# A nanobody against an archaeal ribonuclease P protein

A methionine on a helix, its oily side chain flanked by polar and acidic neighbors, marked this site on ribonuclease P protein component 2 from Candidatus Bathyarchaeota archaeon. All structures and outcomes described here were predicted by computation, and none was measured.

Target sequence: MSFSIFSDGVFNEKEVQDAVMESILQLYGLKGLSLIAPTLIEFDEKDQRGIIRCNHSYLRLMRASLAYVTSIRGSGASIIVKKVSGTIKSLKS

Starting nanobody: QVQLVESGGGLVQPGRSLRLSCAASGYNISTNWLAWYRQAPGKQRELVASISTSGRAPYADSVKGRFTISRDNGKNTVYLQMNSLKPEDTAVYYCNVILKGYWGQGTQVTVSS

Numbering ran sequentially along each chain, without an antibody scheme. The methionine, target Met21, touched binder Trp33 in CDR1 and Ile98 and Leu99 in CDR3. Its helix also presented Glu13, Lys14, Gln17, Asp18 and Glu22. Target Leu25, Leu30 and Leu33 formed a hydrophobic patch, while Pro38 led into a strand carrying Thr39 and Leu40.

Each variant carried changes to the binder and was compared with its parent, the best design up to that point.

## 1. Positions 31 and 99

Asparagine in place of Thr31, with arginine in place of Leu99, was strongly disfavored by the calculation. Thr31 had rested on target Lys14 and made a backbone hydrogen bond to Gln17. Leu99 had nestled among target Gln17, Met21, Pro38, Thr39 and Leu40. The variant could not be placed reliably, and neither change could be singled out.

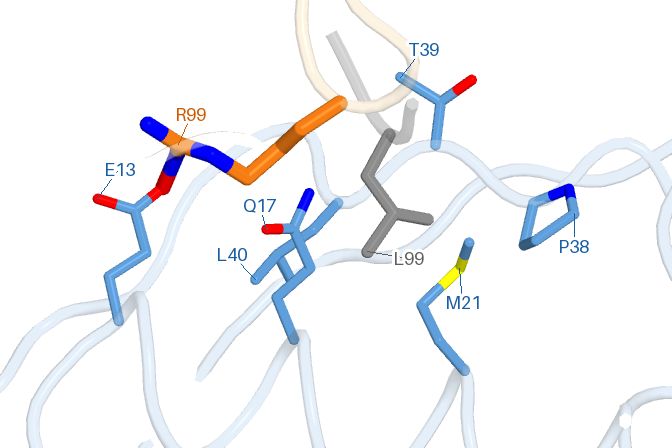
Arginine in place of Leu99, with the old side chain gray, the new one orange and target residues, including Gln17, Met21 and Leu40, blue. In every panel, a dashed line is a polar contact in that particular model; some don't hold up in repeat predictions, and the text doesn't count them.

## 2. Position 58

Arginine in place of Pro58, in CDR2, improved predicted binding. Proline had touched only target Leu30. Arginine kept that contact, reached Leu25 and formed a salt bridge with Glu22, while binder Leu47 gained contact with target Ser34. A long aliphatic stem with a positive tip plausibly suited leucines bordered by an acid. This variant became the parent.

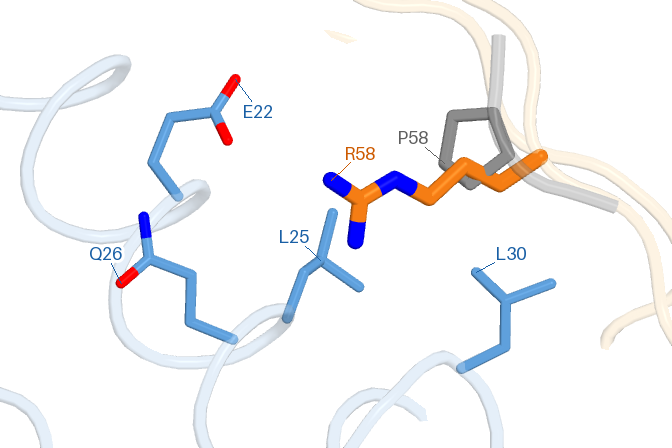
Arginine in place of Pro58, beside target Glu22, Leu25 and Leu30.

## 3. Positions 33 and 99

Isoleucine in place of Trp33 and phenylalanine in place of Leu99 made a far poorer predicted binder. Tryptophan had covered target Met21, Glu22 and Leu25 and hydrogen-bonded to Asp18. No dependable pose emerged. Isoleucine lacked the broad ring and its donor, and phenylalanine may have fitted the leucine's niche badly, but their effects were not separated.

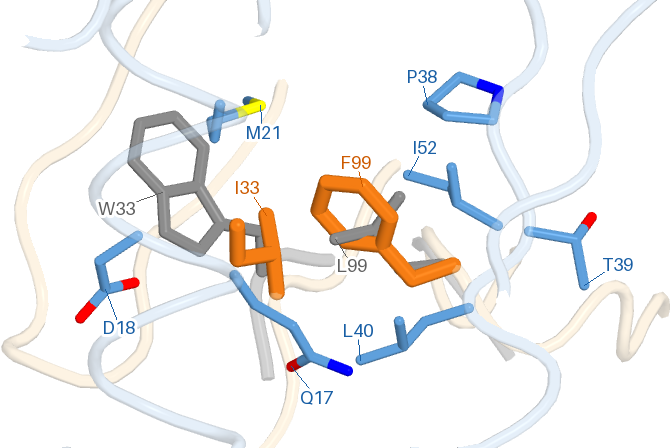
Isoleucine in place of Trp33 and phenylalanine in place of Leu99, near target Asp18, Met21 and Pro38.

## 4. Positions 53 and 58

With asparagine in place of Thr53 and methionine in place of Arg58, both in CDR2, predicted binding was reduced. Asparagine preserved the hydrogen bond to target Asp18 but lost the packing against Lys14. Methionine still covered target Leu25 and Leu30 but had no charge to pair with Glu22. Either loss could have mattered.

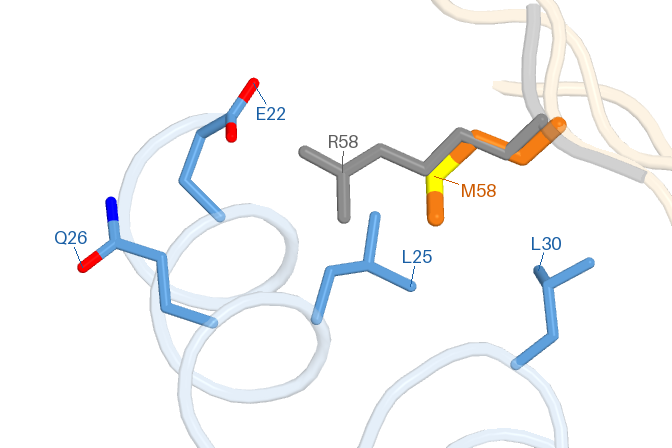
Methionine in place of Arg58, with target Glu22, Leu25 and Leu30.

## 5. Positions 58 and 99

Lysine in place of Arg58, together with alanine in place of Leu99, left the nanobody much less likely to bind, by the model. Despite its charge, lysine missed target Glu22 and touched only Leu30. Alanine retained the main-chain hydrogen bond with target Leu40 but fell short of Met21, Pro38 and Thr39. Keeping the charge and the backbone bond was apparently not enough.

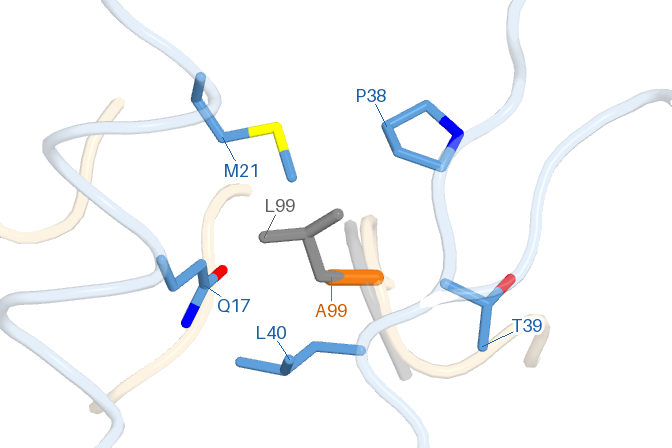
Alanine in place of Leu99, among target Gln17, Met21, Pro38 and Leu40.

## 6. Position 99

Arginine in place of Leu99, this time alone, was expected to hurt greatly. The model found no convincing arrangement for the complex. A long, charged side chain probably could not settle where leucine had lain against target Met21 and Pro38. This change might therefore have sufficed to explain the first variant.

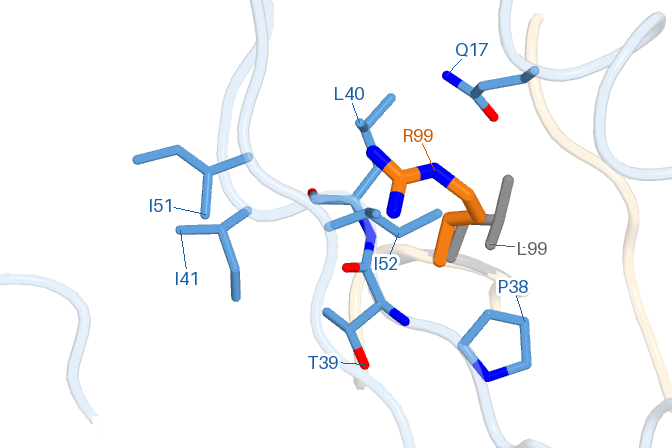
Arginine in place of Leu99, laid onto the parent's pose near target Gln17, Pro38, Leu40 and Ile52.

## 7. Positions 53 and 58

Valine in place of Thr53 and histidine in place of Arg58 were disfavored by the calculation. Valine, shaped like threonine but without a hydroxyl, stayed against target Lys14 and lost the bond to Asp18. Histidine touched only target Leu25. Binder Asn32 also lost its bond to target Gln17, so a thinner polar network was a plausible cause.

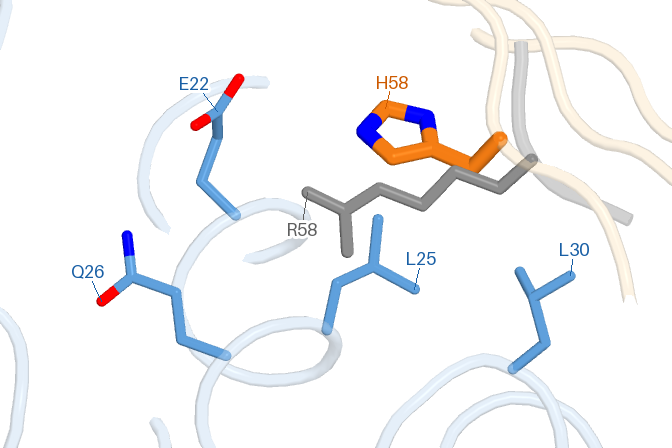
Histidine in place of Arg58, near target Glu22, Leu25 and Leu30.

## 8. Position 99

Isoleucine in place of Leu99 sharply reduced predicted binding. The backbone bond with target Leu40 survived, and the side chain touched Gln17, Thr39 and Leu40, but it no longer met Met21 or Pro38. Since the two residues were equal in size and both hydrophobic, the result pointed to shape, with isoleucine branching closer to the backbone.

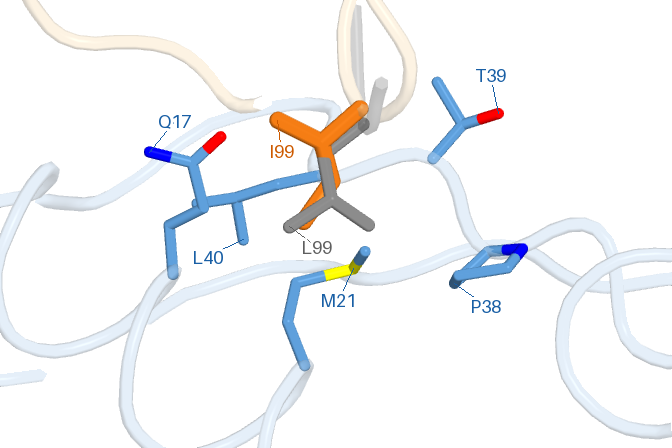
Isoleucine in place of Leu99, with target Met21, Pro38, Thr39 and Leu40.

## 9. Positions 58 and 99

Leucine in place of Arg58, combined with isoleucine in place of Leu99, gave a much poorer predicted binder. Leu58 covered target Leu25 and Leu30 without the salt bridge. Ile99 reached target Pro38 here but again missed Met21. Given the preceding variant, isoleucine probably accounted for much of the decline.

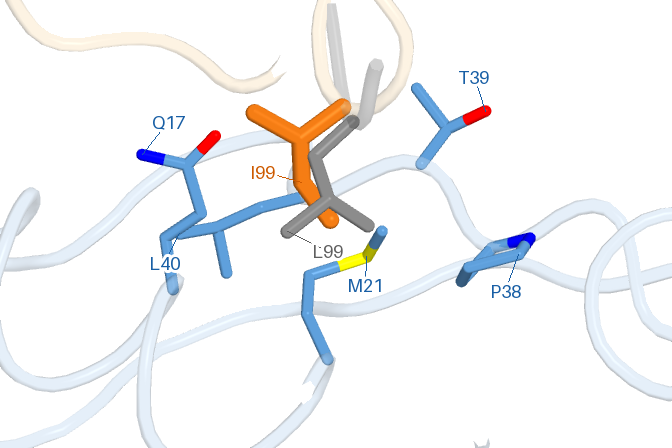
Isoleucine in place of Leu99, beside target Gln17, Met21 and Pro38.

## 10. Positions 32 and 58

Tyrosine in place of both Asn32 and Arg58 made binding less likely, by the model. In CDR1, Tyr32 gave up the hydrogen bond to target Gln17 and merely grazed that residue and Glu13. Tyr58 lay on target Leu25 and Leu30, but Glu22 lost its salt bridges to binder positions 56 and 58. The rings seemingly did not repay these polar losses.

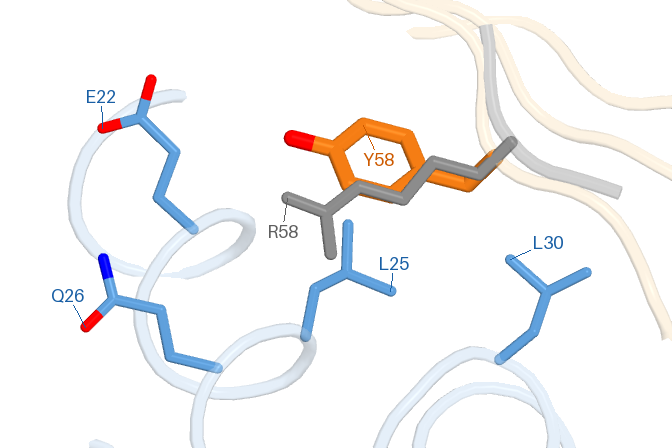
Tyrosine in place of Arg58, with target Glu22, Leu25 and Leu30.

## 11. Positions 33 and 98

Tyrosine in place of Trp33 and leucine in place of Ile98 were favored by the calculation. Tyrosine kept a ring over target Met21, Glu22 and Leu25, packed against Asp18, and hydrogen-bonded to Glu22 instead of Asp18. Leucine held target Met21 and extended to Leu33. Either adjustment could have helped, and both passed into the new parent.

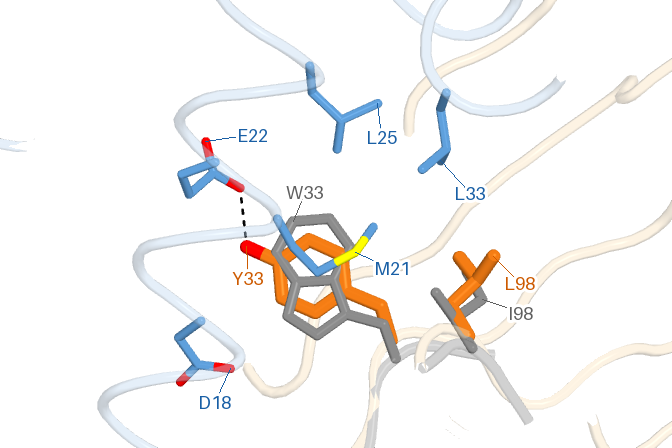
Tyrosine in place of Trp33 and leucine in place of Ile98, near target Asp18, Met21, Glu22 and Leu33.

## 12. Position 98

With glycine in place of Leu98, predicted binding was greatly reduced. No trustworthy pose remained. Glycine removed the side chain that had spanned target Met21 and Leu33, and it may also have loosened CDR3 next to binder Leu99.

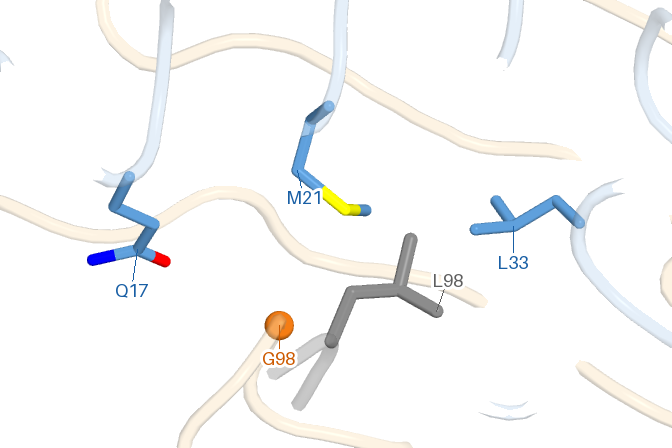
Glycine in place of Leu98, with target Gln17, Met21 and Leu33.

## 13. Positions 58 and 98

Threonine in place of Arg58 and glutamate in place of Leu98 left predicted binding essentially unchanged. Threonine retained only target Leu30, giving up Leu25 and the Glu22 salt bridge. Glutamate lay against target Met21 but not Leu33. The contacts did not explain why these losses were tolerated. The parent was kept.

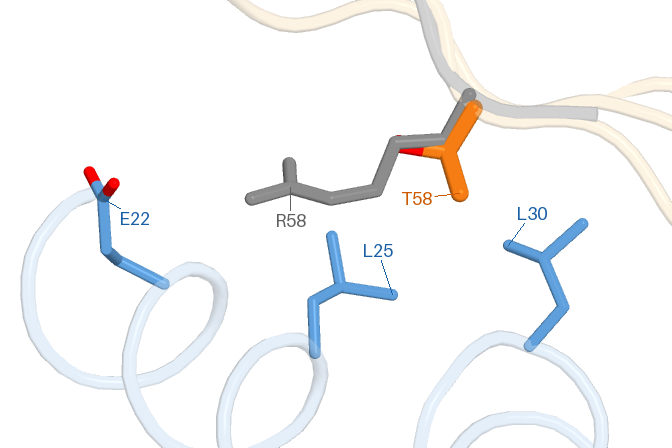
Threonine in place of Arg58, beside target Glu22, Leu25 and Leu30.

## 14. Positions 58 and 99

Tyrosine in place of Arg58, with phenylalanine in place of Leu99, was heavily disfavored by the calculation. Tyrosine replaced the salt bridge to target Glu22 with a hydrogen bond. Phenylalanine kept leucine's contacts and added target Val20, Thr39, Leu40 and Ile52. However, binder Tyr33 lost its packing against target Glu22, and binder Leu98 against target Leu33. The bulkier residues may have displaced their neighbors.

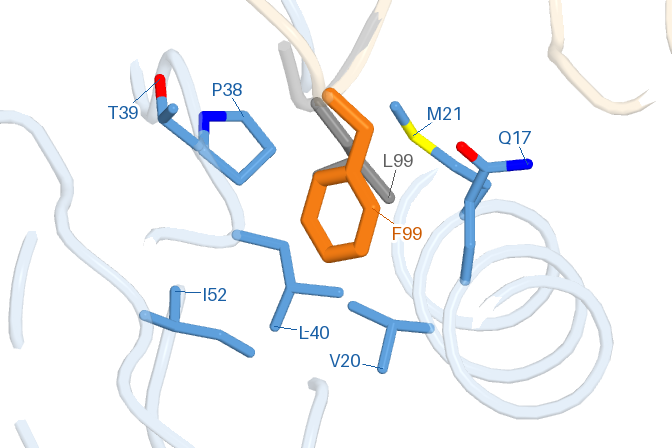
Phenylalanine in place of Leu99, among target Val20, Met21, Pro38 and Ile52.

## 15. Positions 50 and 57

Valine in place of Ser50 and proline in place of Ala57, both in CDR2, produced a better predicted binder. Serine had only brushed target Leu30, whereas valine set a nonpolar surface against it. Position 57 made no consistent target contact before or after, though proline may have stiffened the loop. The changes were not tested separately, and this variant became the parent.

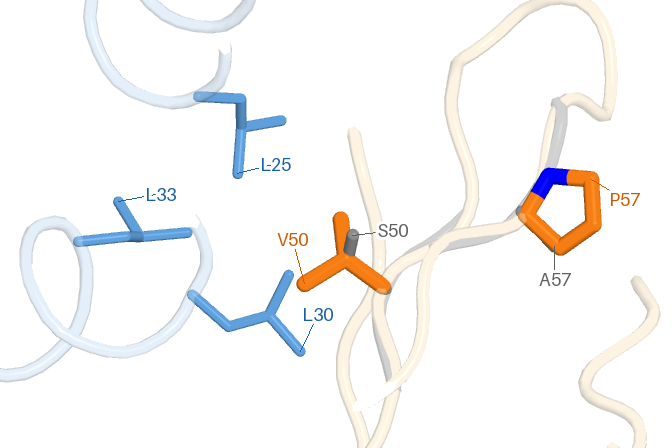
Valine in place of Ser50 and proline in place of Ala57, with target Leu25, Leu30 and Leu33.

## 16. Position 98

Glycine in place of Leu98, now in the new parent, made binding far less likely, by the model. Glycine lost target Met21 and Leu33 and scarcely reached Gln17. Binder Tyr33 and Val50 lost packing as well. Gains elsewhere, including a salt bridge from binder Arg56 to target Glu22, did not compensate, suggesting that a side chain at 98 supported the surrounding interface.

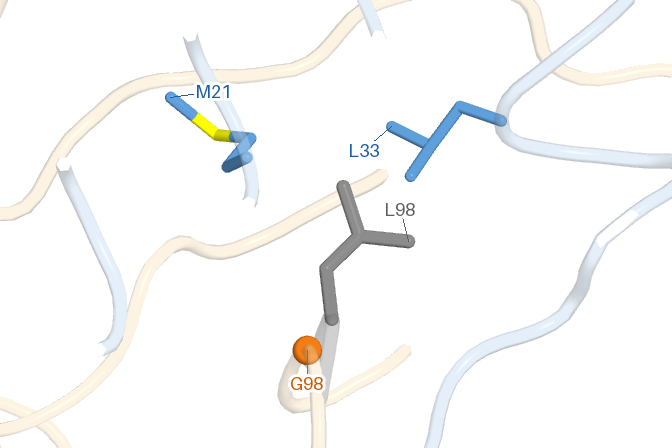
Glycine in place of Leu98, beside target Met21 and Leu33.

## 17. Position 99

Threonine in place of Leu99 was expected to hurt severely. It touched target Met21, Pro38 and Thr39 and hydrogen-bonded to Gln17 and the Leu40 backbone, but the pairing between main chains disappeared. Binder Leu98 also lost target Leu33. Like isoleucine, threonine branched close to the backbone, which may have suited this spot poorly.

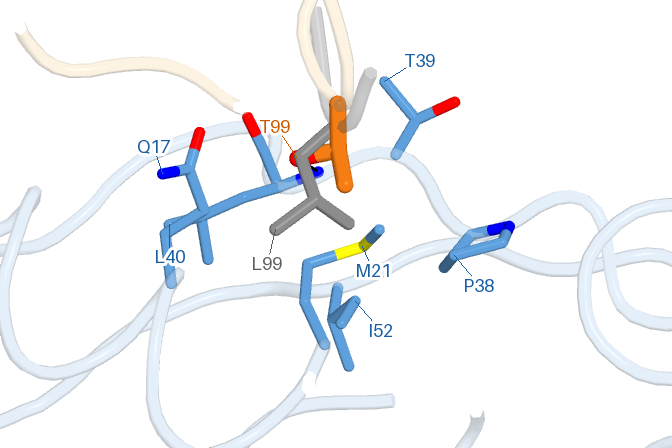
Threonine in place of Leu99, near target Gln17, Met21, Pro38 and Leu40.

## 18. Positions 33 and 58

Tryptophan in place of Tyr33 and proline in place of Arg58, both returns to starting residues, greatly reduced predicted binding. Tryptophan covered the same target residues as tyrosine but bonded to Asp18 rather than Glu22. Proline kept only target Leu30. Together they withdrew a hydrogen bond and a salt bridge from target Glu22, a possible reason for the decline.

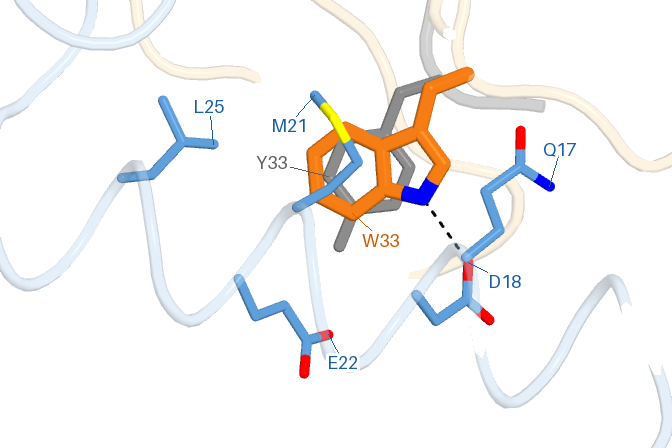
Tryptophan in place of Tyr33, with target Asp18, Met21, Glu22 and Leu25.

## The resulting design

Variant 15 was the best overall and a far better predicted binder than the start, with a confidently modelled interface. It had acquired Tyr33, Val50, Pro57, Arg58 and Leu98.

Final sequence: QVQLVESGGGLVQPGRSLRLSCAASGYNISTNYLAWYRQAPGKQRELVAVISTSGRPRYADSVKGRFTISRDNGKNTVYLQMNSLKPEDTAVYYCNVLLKGYWGQGTQVTVSS

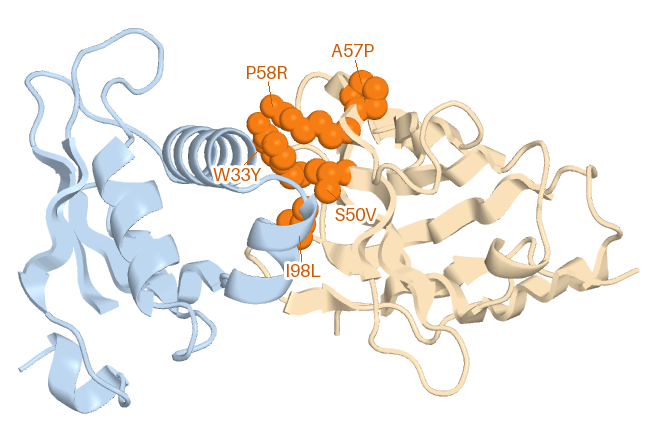
The final complex, with the target pale blue, the binder pale orange and side chains differing from the start as orange spheres.

## What the target wanted from a binder

The predictions most clearly favored leucine at binder position 99, lying against target Gln17, Met21 and Pro38 with its backbone paired to Leu40. Every variant with a smaller, aromatic, charged or beta-branched replacement fared far worse. Position 98 appeared to need a side chain reaching target Met21: leucine served, glutamate was tolerated in one pairing, and glycine was strongly disfavored.

Along the helix, the favored design set Tyr33 over target Met21 and Leu25 with a hydrogen bond to Glu22. Arginine at 58 joined that acid to the leucine patch and was preferred to proline, although the threonine variant suggested its salt bridge was dispensable in some settings. Nonpolar binder Val50 and framework Leu47 covered target Leu30.

At the rim, binder Asn32, Thr53 and Lys100 supplied polar partners for target Gln17, Asp18 and Glu13, respectively, though none was tested alone. Overall, the predictions favored keeping such partners around a closely fitted cover for target Met21, and avoiding CDR3 changes that hollowed out or crowded that fit.